Designing a nanobody against a Brevibacterium toxin

The target is the toxin component of a Brevibacterium toxin-antitoxin system: MDIEATLTEWEDGCDLVISAVAPVDRATVWSYVTDPDSASQWFAPWSRDDDVVTFDFDGEQLTGEIMGSEDERFFLLELPFGRVGLSVGEQTPDSTRLTVTHTFATCEEAAHTVPEIGPVWDTHLRALLTELGVKNVDIDEDSQARMYANLTVEDQ

The starting binder, a nanobody numbered sequentially along its chain, is: QVQLQESGGGLVQAGGSLTLSCAVSGLNFSNYIMGWFRQAPGKEREFVAAIGWTNSRTYYTDSVKGRFTISRDNAKNTVFLQMNSLKPEDTAVYYCAARLAFLKSGTGDPDSYRYWGQGTQVTVSS

Predicted structure:
């Protein structure tokens, strides 16, 4: 099982993009991503009031705004630390590509921040894959750190 | 409940070495940047060192660079501060602190750290 990570430059920002393929259908993956009980197992407990989502990190609450969503496709949140998206795409009828995106204002900002935040997202994505039944998702700390310290911008 | 417990402080002669430890419980360690701060009598709390989730991402105040090393053991939920070539100016209460890795505040800003230990005294004699 491979997790892929890239930096992608856009007209108005730079995205950290982290993706993996799970041997699970898209509807099931989406339910694990969006169900509060399931989400607490791989990320953090959360609640929603209209377009406002609140995550509880061990008693510290961070609140974000839903900027857009489509059932069984994606959601996009504006959080205090940046814009974060999660999307699910069908690879085959029985497998799904999960993609986490963290948007920075510039690739310079991303290069300074990604070595720190990338391993955190990677760890949460691996936790999600474990919840989905994927085996052998562990990574050693040195390999994980190197993966995000050495990212280069891909042309789109 | 979140708990941060420092240990390893004490009295040491100038030029000596000391290792501080901080045991952390009640939080998901992978979400946190860990830091060491210190406060000398009559002075404001100042940043010493911080470490991201991996040991490769470390930050130090200028006065300790090359002398102090921060590290963490994620399997044991423990943070360390190895202090070498100690000077009388290093005398202070040392605090372990935790902040969410997601925050945009500067890593050396004490106001960005939510959880704090009770501190351990380090005294460096001349």
């Amino acid at each position: 099982m491979d997790i892929e990570a890239t930096l992608t430059e856009w007209e108005d920002g730079c995205d950290l993009v982290i993706s993996a393929v799970a041997p699970v259908d898209r509807a099931t993956v989406w339910s694990y991503v969006t169900d509060p009980d399931s989400a607490s197992q791989w990320f953090a407990p959360w609640s929603r009031d209209d377009d406002v989502v609140t995550f509880d990190f061990d008693g510290e609450q961070l609140t974000g705004e839903i900027m857009g969503s489509e059932d069984e496709r994606f959601f996009l949140l504006e959080l205090p630390f940046g814009r974060v998206g999660l999307s699910v795409g069908e690879q085959t009828p029985d497998s799904t590509r999960l993609t986490v995106t963290h948007t920075f204002a510039t690739c310079e900002e991303a290069a300074h921040t990604v070595p720190e935040i990338g391993p955190v997202w990677d760890t949460h994505l691996r936790a999600l894959l474990t919840e989905l039944g994927v085996k052998n998702v562990d990574i050693d700390e040195d390999s994980q750190a190197r993966m995000y310290a050495n990212l280069t911008v891909e042309d789109q | 409940q979140v708990q941060l417990q420092e240990s390893g402080g004490g009295l040491v002669q100038a030029g000596g070495s000391l290792t501080l430890s901080c045991a952390v419980s009640g939080l998901n360690f992978s979400n946190y940047i860990m830091g060491w701060f210190r406060q000398a009598p009559g002075k404001e709390r100042e940043f010493v060192a911080a470490i991201g989730w991996t040991n490769s991402r470390t930050y130090y105040t200028d006065s300790v660079k090359g002398r102090f090393t921060i590290s963490r053991d994620n399997a044991k939920n423990t943070v360390f501060l190895q202090m070498n070539s100690l000077k009388p100016e290093d005398t202070a209460v040392y605090y372990c602190a935790a902040r969410l890795a997601f925050l945009k505040s500067g890593t050396g800003d004490p106001d960005s750290y939510r959880y704090w230990g009770q501190g351990t005294q380090v005294t460096v004699s001349s």

Every structure and binding outcome here comes from computation, and none has been measured.

The starting design is the first incumbent, the best design so far. Its CDR1 Tyr32 hydrogen-bonds to target Asp58 and the Phe57 backbone, while its CDR2 Arg57 bonds to the target's His112 backbone and rests against Pro115 and Glu116. In the model, does Tyr32Ile/Arg57Met tighten or loosen the complex?

Prediction: It loosens the complex greatly, leaving no reliable placement on the target. Neither new side chain can donate a hydrogen bond, a possible cause, but their effects cannot be separated. The incumbent stays.

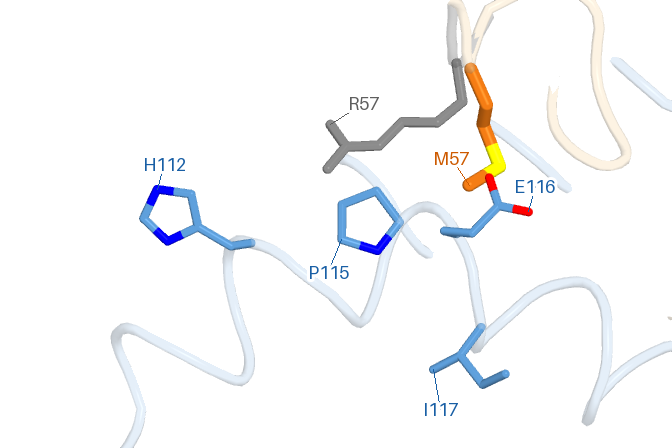
Arg57Met, overlaid on the earlier pose, with the old side chain gray, the new one orange and target His112, Pro115, Glu116 and Ile117 blue. Each close-up shows one of several predicted models, with close polar atoms joined by dashes; a bond that most other predictions lack is treated as absent in the text.

In CDR3, binder Arg114 hydrogen-bonds to the target's Gly59 backbone and lies against Glu60. Could Arg114Tyr cost the binder some of its predicted grip?

Prediction: Yes, the grip loosens sharply, and the variant is dropped. Its position on the target becomes uncertain, suggesting that this design relies on arginine's hydrogen bond or its charge beside an acidic loop.

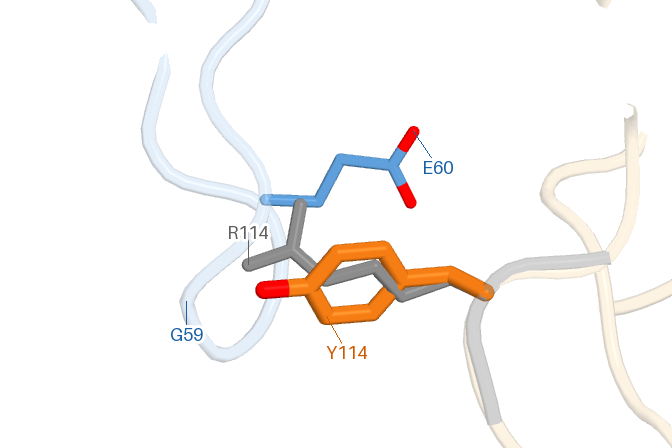
Arg114Tyr, overlaid on the earlier pose, with target Gly59 and Glu60.

Binder Leu27, in CDR1, rests against target Asp58. How does predicted affinity change with Leu27Glu?

Prediction: It falls steeply, and no dependable binding arrangement emerges. A carboxylate placed beside target Asp58 would probably be repelled. Leucine stays.

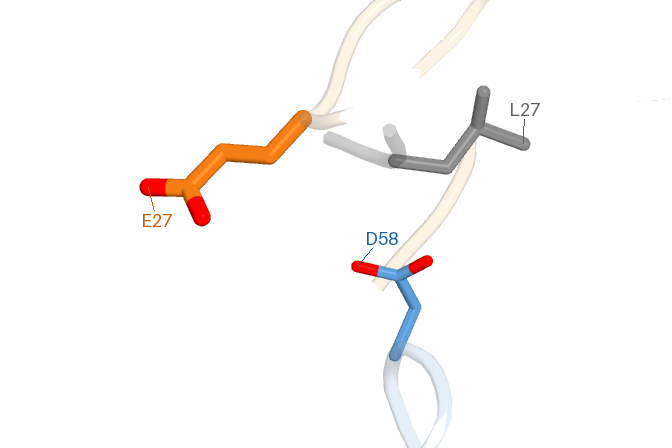
Leu27Glu, overlaid on the earlier pose, with target Asp58.

Binder Leu100, in CDR3, nestles against target Phe57, Glu60 and Leu62. Does Leu100Val tighten or loosen the modelled complex?

Prediction: It loosens it greatly, and the model cannot place the binder with confidence. Valine is also hydrophobic, but it is shorter and branches nearer the backbone, so it may fail to fill the space. Leucine is kept.

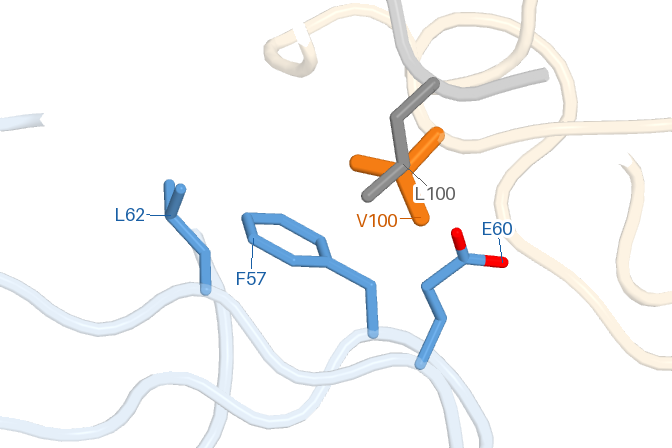
Leu100Val with target Phe57, Glu60 and Leu62.

Binder Asn55, in CDR2, only grazes target Glu141. Could Asn55Arg weaken the predicted grip?

Prediction: No, the grip tightens, and this variant becomes the incumbent. Arg55 forms a salt bridge with target Glu141. Its length and positive charge likely turn a marginal contact with this acidic helix into a useful one.

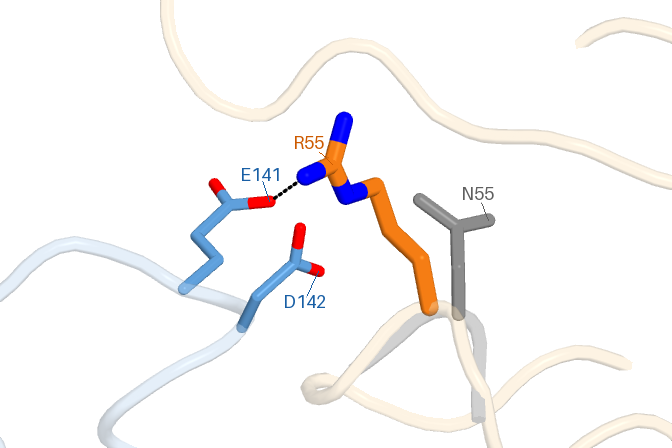
Asn55Arg with target Glu141 and Asp142.

Next door, binder Thr54 sits against target Pro119 and Ala145. Describe the change in predicted affinity resulting from Thr54His.

Prediction: Predicted affinity falls sharply, so threonine stays. His54 leaves target Pro119, lies against Glu141 and Ala145, and hydrogen-bonds to Asp142 and the Glu141 backbone. Binder Arg57 gains a salt bridge to target Glu116, while binder Trp53 loses a hydrogen bond to target Gln144. With so much gained, the contacts do not explain the fall.

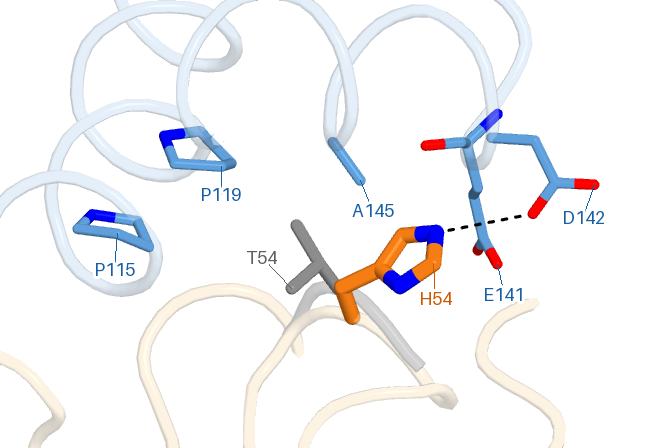
Thr54His with target Pro115, Pro119, Glu141, Asp142 and Ala145.

Binder Ser30, in CDR1, brushes target Val120 and Thr123, and binder Arg57 leans on target Pro115. In the model, does Ser30Asp/Arg57Gln tighten or loosen the complex?

Prediction: It loosens the complex considerably, and the pair is discarded. Both new residues keep the old contacts, but binder Trp53 loses a hydrogen bond to target Thr123. Adding negative charge and removing positive charge may both be unfavorable near an acidic target, though neither is isolated.

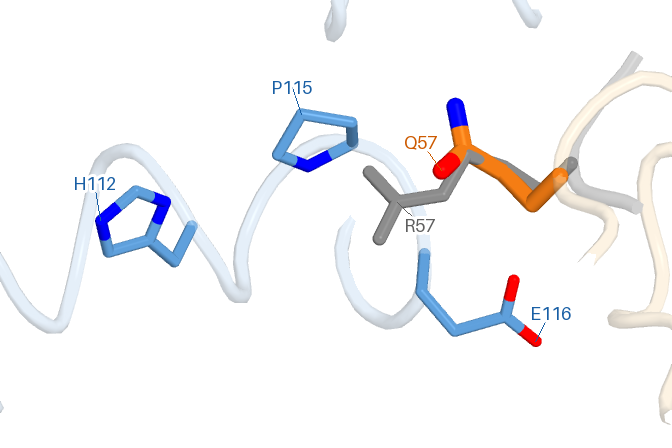
Arg57Gln with target His112, Pro115 and Glu116.

Binder Tyr32 lies against target Asp58, hydrogen-bonding to it and to the Phe57 backbone. Could Tyr32Arg cost some of the predicted grip?

Prediction: No, the grip tightens, giving a new incumbent. Arg32 keeps the backbone bond and forms salt bridges with target Asp58 and Glu60. That charge pairing apparently outweighs the loss of binder Asn31's hydrogen bond to target His124.

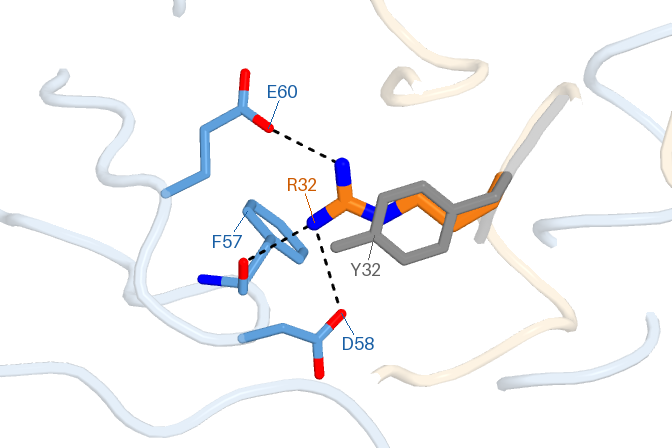
Tyr32Arg with target Phe57, Asp58 and Glu60.

In CDR1, binder Asn28 hydrogen-bonds through its backbone to target Asp58. In CDR3, binder Phe102 sits among target Phe57, Phe81, Ile117, Val120 and Trp121. What does Asn28Thr/Phe102Trp do to predicted affinity?

Prediction: It rises, and both substitutions are carried forward. Thr28 adds a side-chain hydrogen bond to target Asp58, and Trp102 extends the hydrophobic contacts to target Phe43 and His124. Binder Arg57 regains its bond to the target's His112 backbone, while binder Lys104 loses a salt bridge to target Glu109. A fuller pocket and a better-anchored CDR1 are both plausible causes.

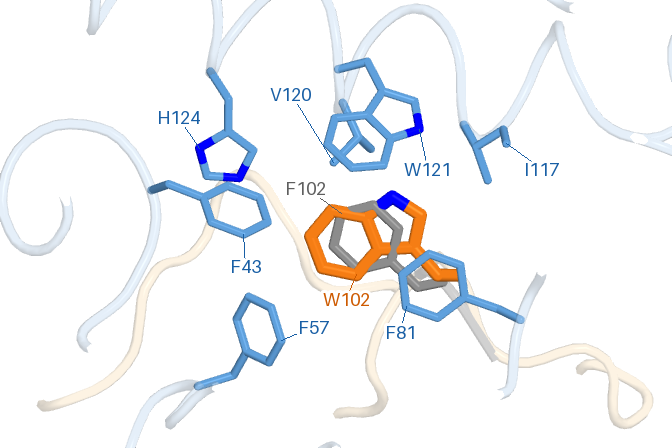
Phe102Trp with target Phe43, Phe57, Phe81, Ile117, Val120, Trp121 and His124.

Binder Asn31 now makes only light contact with target Phe57, Asp58, Val120 and His124. Does Asn31Ser tighten or loosen the modelled complex?

Prediction: It loosens the complex, so asparagine stays. Ser31 hydrogen-bonds to target His124, but binder Arg57 loses its bond to the target's His112 backbone. The smaller side chain may fill this spot less well, though the contacts give no clear explanation.

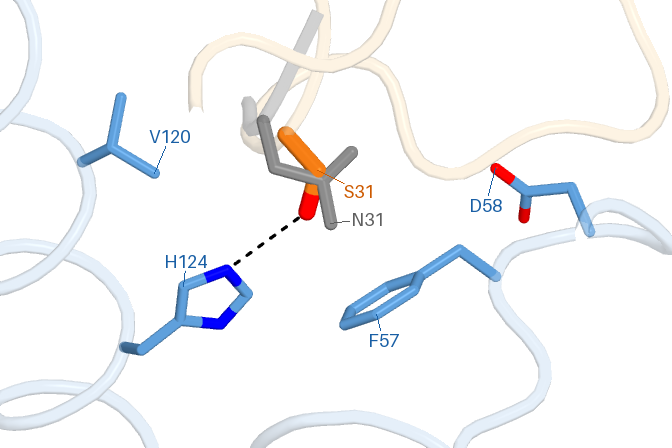
Asn31Ser with target Phe57, Asp58, Val120 and His124.

Binder Thr54 touches target Pro119, binder Trp102 fills the hydrophobic pocket, and binder Arg114 contacts target Gly59 and Glu60. Could Thr54His/Trp102Phe/Arg114Tyr weaken the predicted grip?

Prediction: Yes, the grip loosens, and the incumbent stands. His54 shifts to target Glu141, Asp142 and Ala145, Phe102 misses target Phe43, Ile117 and His124, and Tyr114 keeps only target Glu60. Binder Arg57 and Lys104 gain salt bridges, but Arg55 loses its own, and Trp53 and Arg57 lose hydrogen bonds. The emptier pocket is one possible cause among several.

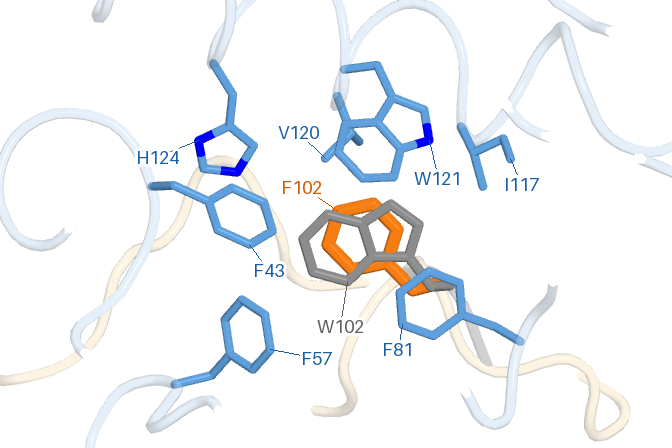
Trp102Phe with target Phe43, Phe57, Phe81, Ile117, Val120, Trp121 and His124.

Start again from binder Thr54 against target Pro119 and binder Trp102 in the pocket. Describe the change in predicted affinity from Thr54His/Trp102Phe alone.

Prediction: It falls steeply, and the variant is set aside. His54 and Phe102 make the same contacts as in the previous variant. Binder Trp53 trades its bond to target Thr123 for contacts with Glu116 and Gln144, and target Glu116 gains a salt bridge from binder Arg57 but loses a bond from binder Tyr59. The previous variant differs only by Tyr114 and suffers less, so tyrosine seems helpful in this setting despite its cost in the starting design.

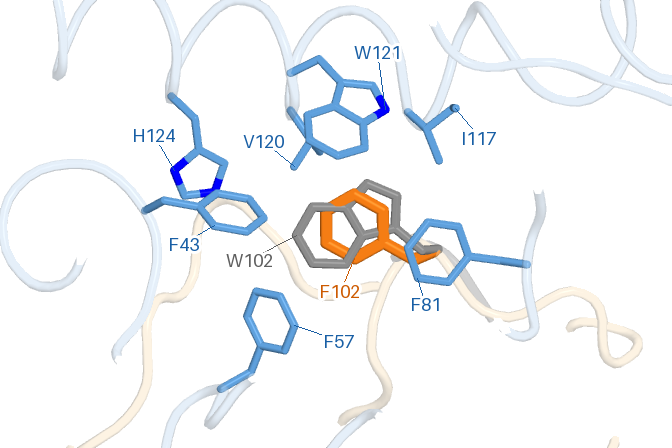
Trp102Phe with the target pocket of Phe43, Phe57, Phe81, Ile117, Val120, Trp121 and His124.

Binder Arg57 bonds to the target's His112 backbone and leans on Pro115. In the model, does Arg57Thr tighten or loosen the complex?

Prediction: Neither; the complex is about as stable, and the incumbent stays. Thr57 merely skims target Pro115 and Glu116, and binder Tyr115 loses a bond to the target's Glu60 backbone. Arg57 thus looks dispensable here, which casts suspicion on Tyr32Ile and Ser30Asp in the earlier pairs, although methionine and glutamine need not behave like threonine.

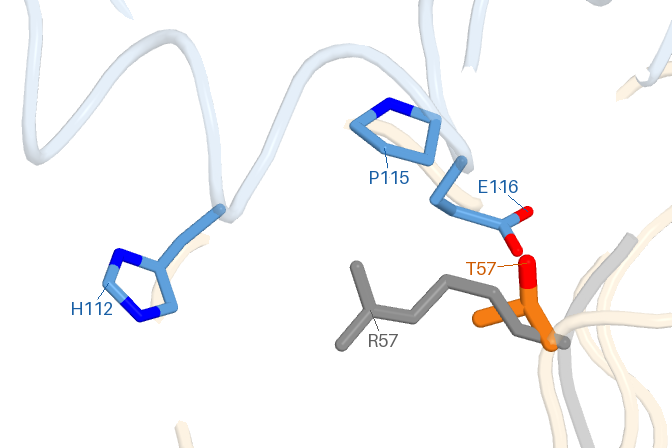
Arg57Thr with target His112, Pro115 and Glu116.

Binder Arg32 engages target Phe57, Asp58 and Glu60. Binder Trp53 and Thr54 lie on target Pro119, with Trp53 also bonding to Thr123. Could Arg32Phe/Trp53Met/Thr54Lys cost some of the predicted grip?

Prediction: Yes, a great deal, and no trustworthy arrangement remains. Phenylalanine cannot form salt bridges, and methionine lacks tryptophan's broad ring and hydrogen-bond donor, but the loss cannot be assigned to any single substitution. None is kept.

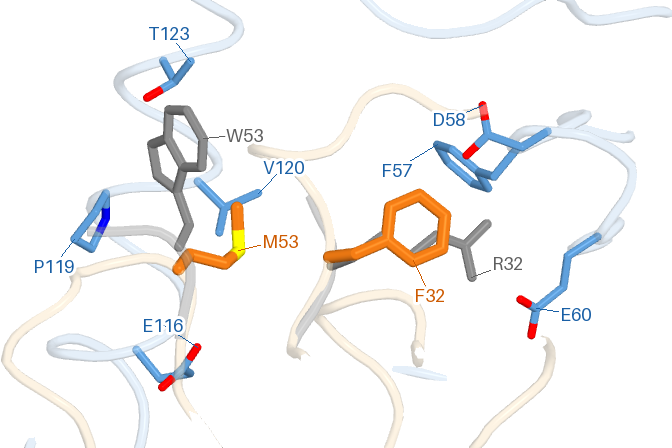
Trp53Met and Arg32Phe, overlaid on the earlier pose, with target Phe57, Asp58, Glu60, Glu116, Pro119, Val120 and Thr123.

Binder Tyr115, in CDR3, hydrogen-bonds to the backbone of target Asp58 and Glu60. How does predicted affinity respond to Tyr115Asn?

Prediction: It holds roughly steady, and the incumbent remains. Asn115 makes no lasting contact, binder Thr28 loses its side-chain bond to target Asp58, and binder Arg32 loses its bridge to target Glu60. The contacts do not explain why this costs so little.

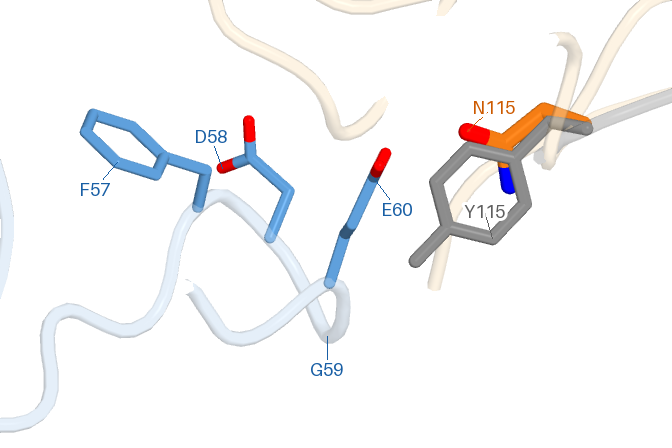
Tyr115Asn with target Phe57, Asp58, Gly59 and Glu60.

Binder Ser30 brushes target Val120 and Thr123, binder Thr54 touches target Pro119, and binder Arg114 contacts target Gly59 and Glu60. Does Ser30Leu/Thr54His/Arg114Tyr tighten or loosen the modelled complex?

Prediction: It tightens the complex, and all three enter the incumbent. Leu30 settles against target Thr123, His54 lies on target Glu141 and Ala145 and bonds to Asp142, and Tyr114 rests on target Glu60. Binder Trp53 gains contacts with target Val120 and Ile139 and a backbone bond to Glu116, while binder Arg57, Tyr59 and Tyr115 lose hydrogen bonds. His54 and Tyr114 each did badly alone in earlier designs, so the gain probably depends on their surroundings, perhaps through a better-seated Trp53.

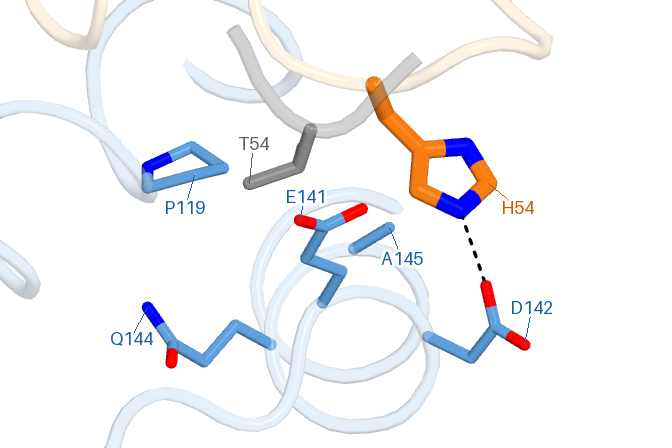
Thr54His with target Pro119, Glu141, Asp142, Gln144 and Ala145.

Binder Arg32 bonds to the target's Phe57 backbone and bridges to Asp58 and Glu60. Could Arg32Tyr weaken the predicted grip?

Prediction: Yes, it loosens markedly, so arginine stays. Tyr32 hydrogen-bonds to target Phe57 and Asp58 but forms no salt bridges. Binder Leu30 gains contact with target His124, while binder Trp53 loses target Val120, Thr123 and Ile139. Agreement with the earlier opposite substitution suggests that positive charge matters here.

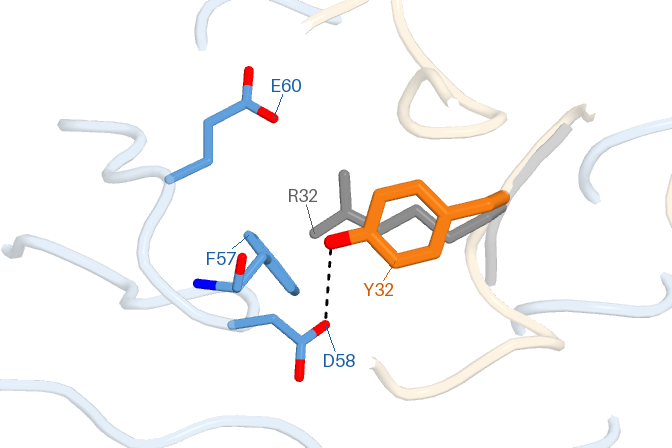
Arg32Tyr with target Phe57, Asp58 and Glu60.

Binder Tyr59, in CDR2, is only just in contact with target Glu116. Describe the change in predicted affinity resulting from Tyr59Met.

Prediction: Predicted affinity falls, and tyrosine is retained. Met59 has no persistent target contact. So faint a lost contact hardly explains the drop; the ring may help support the binder's own loops.

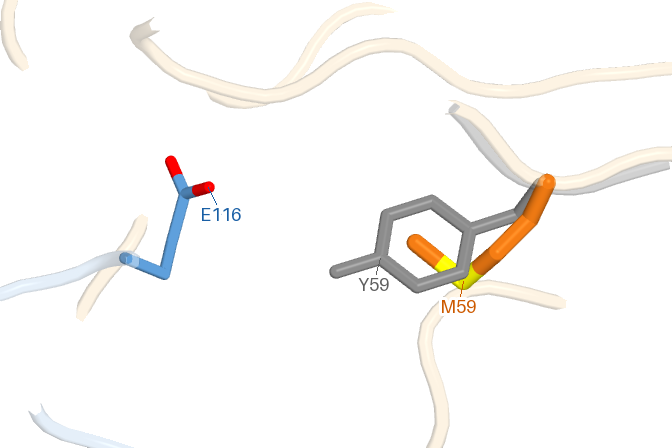
Tyr59Met with target Glu116.

The best design overall carries Asn28Thr/Ser30Leu/Tyr32Arg/Thr54His/Asn55Arg/Phe102Trp/Arg114Tyr. Its interface is modelled with confidence, and it is predicted to bind far better than the starting design: QVQLQESGGGLVQAGGSLTLSCAVSGLTFLNRIMGWFRQAPGKEREFVAAIGWHRSRTYYTDSVKGRFTISRDNAKNTVFLQMNSLKPEDTAVYYCAARLAWLKSGTGDPDSYYYWGQGTQVTVSS

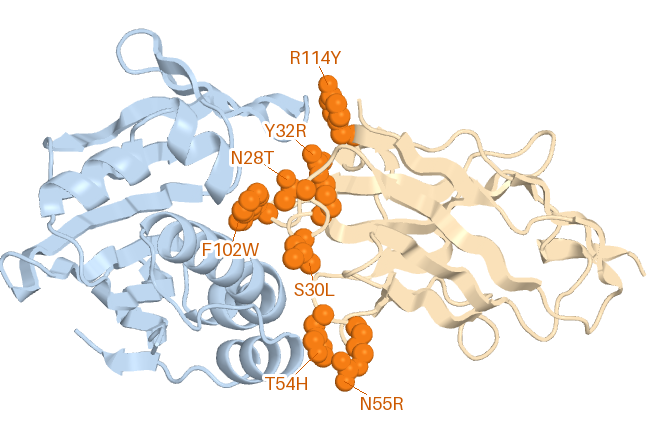
The whole final complex, with the target pale blue, the binder pale orange and the side chains that differ from the start as orange spheres.

The predictions favor a hydrophobic center flanked by positive charges. A large aromatic at binder position 102 fills the target pocket around Phe43, Phe57, Phe81 and Trp121. Tryptophan reaches furthest, though it is never changed alone. Binder position 100 prefers leucine to the shorter valine, and binder Trp53 spreads across target Pro119, Val120 and Ile139.

On the flanks, the predictions favor arginine at binder position 32, facing target Asp58 and Glu60, and at 55, which pairs with target Glu141 or, in the final design, Asp142. Binder Asn31 and Tyr59 are worth keeping, while positions 57 and 115 tolerate threonine and asparagine respectively. Binder Leu30, His54 and Tyr114 are best adopted together.

The predictions argue against acidic side chains at binder position 27 and probably 30, against removing the charge at 32, and against assuming that a new hydrogen bond means tighter binding.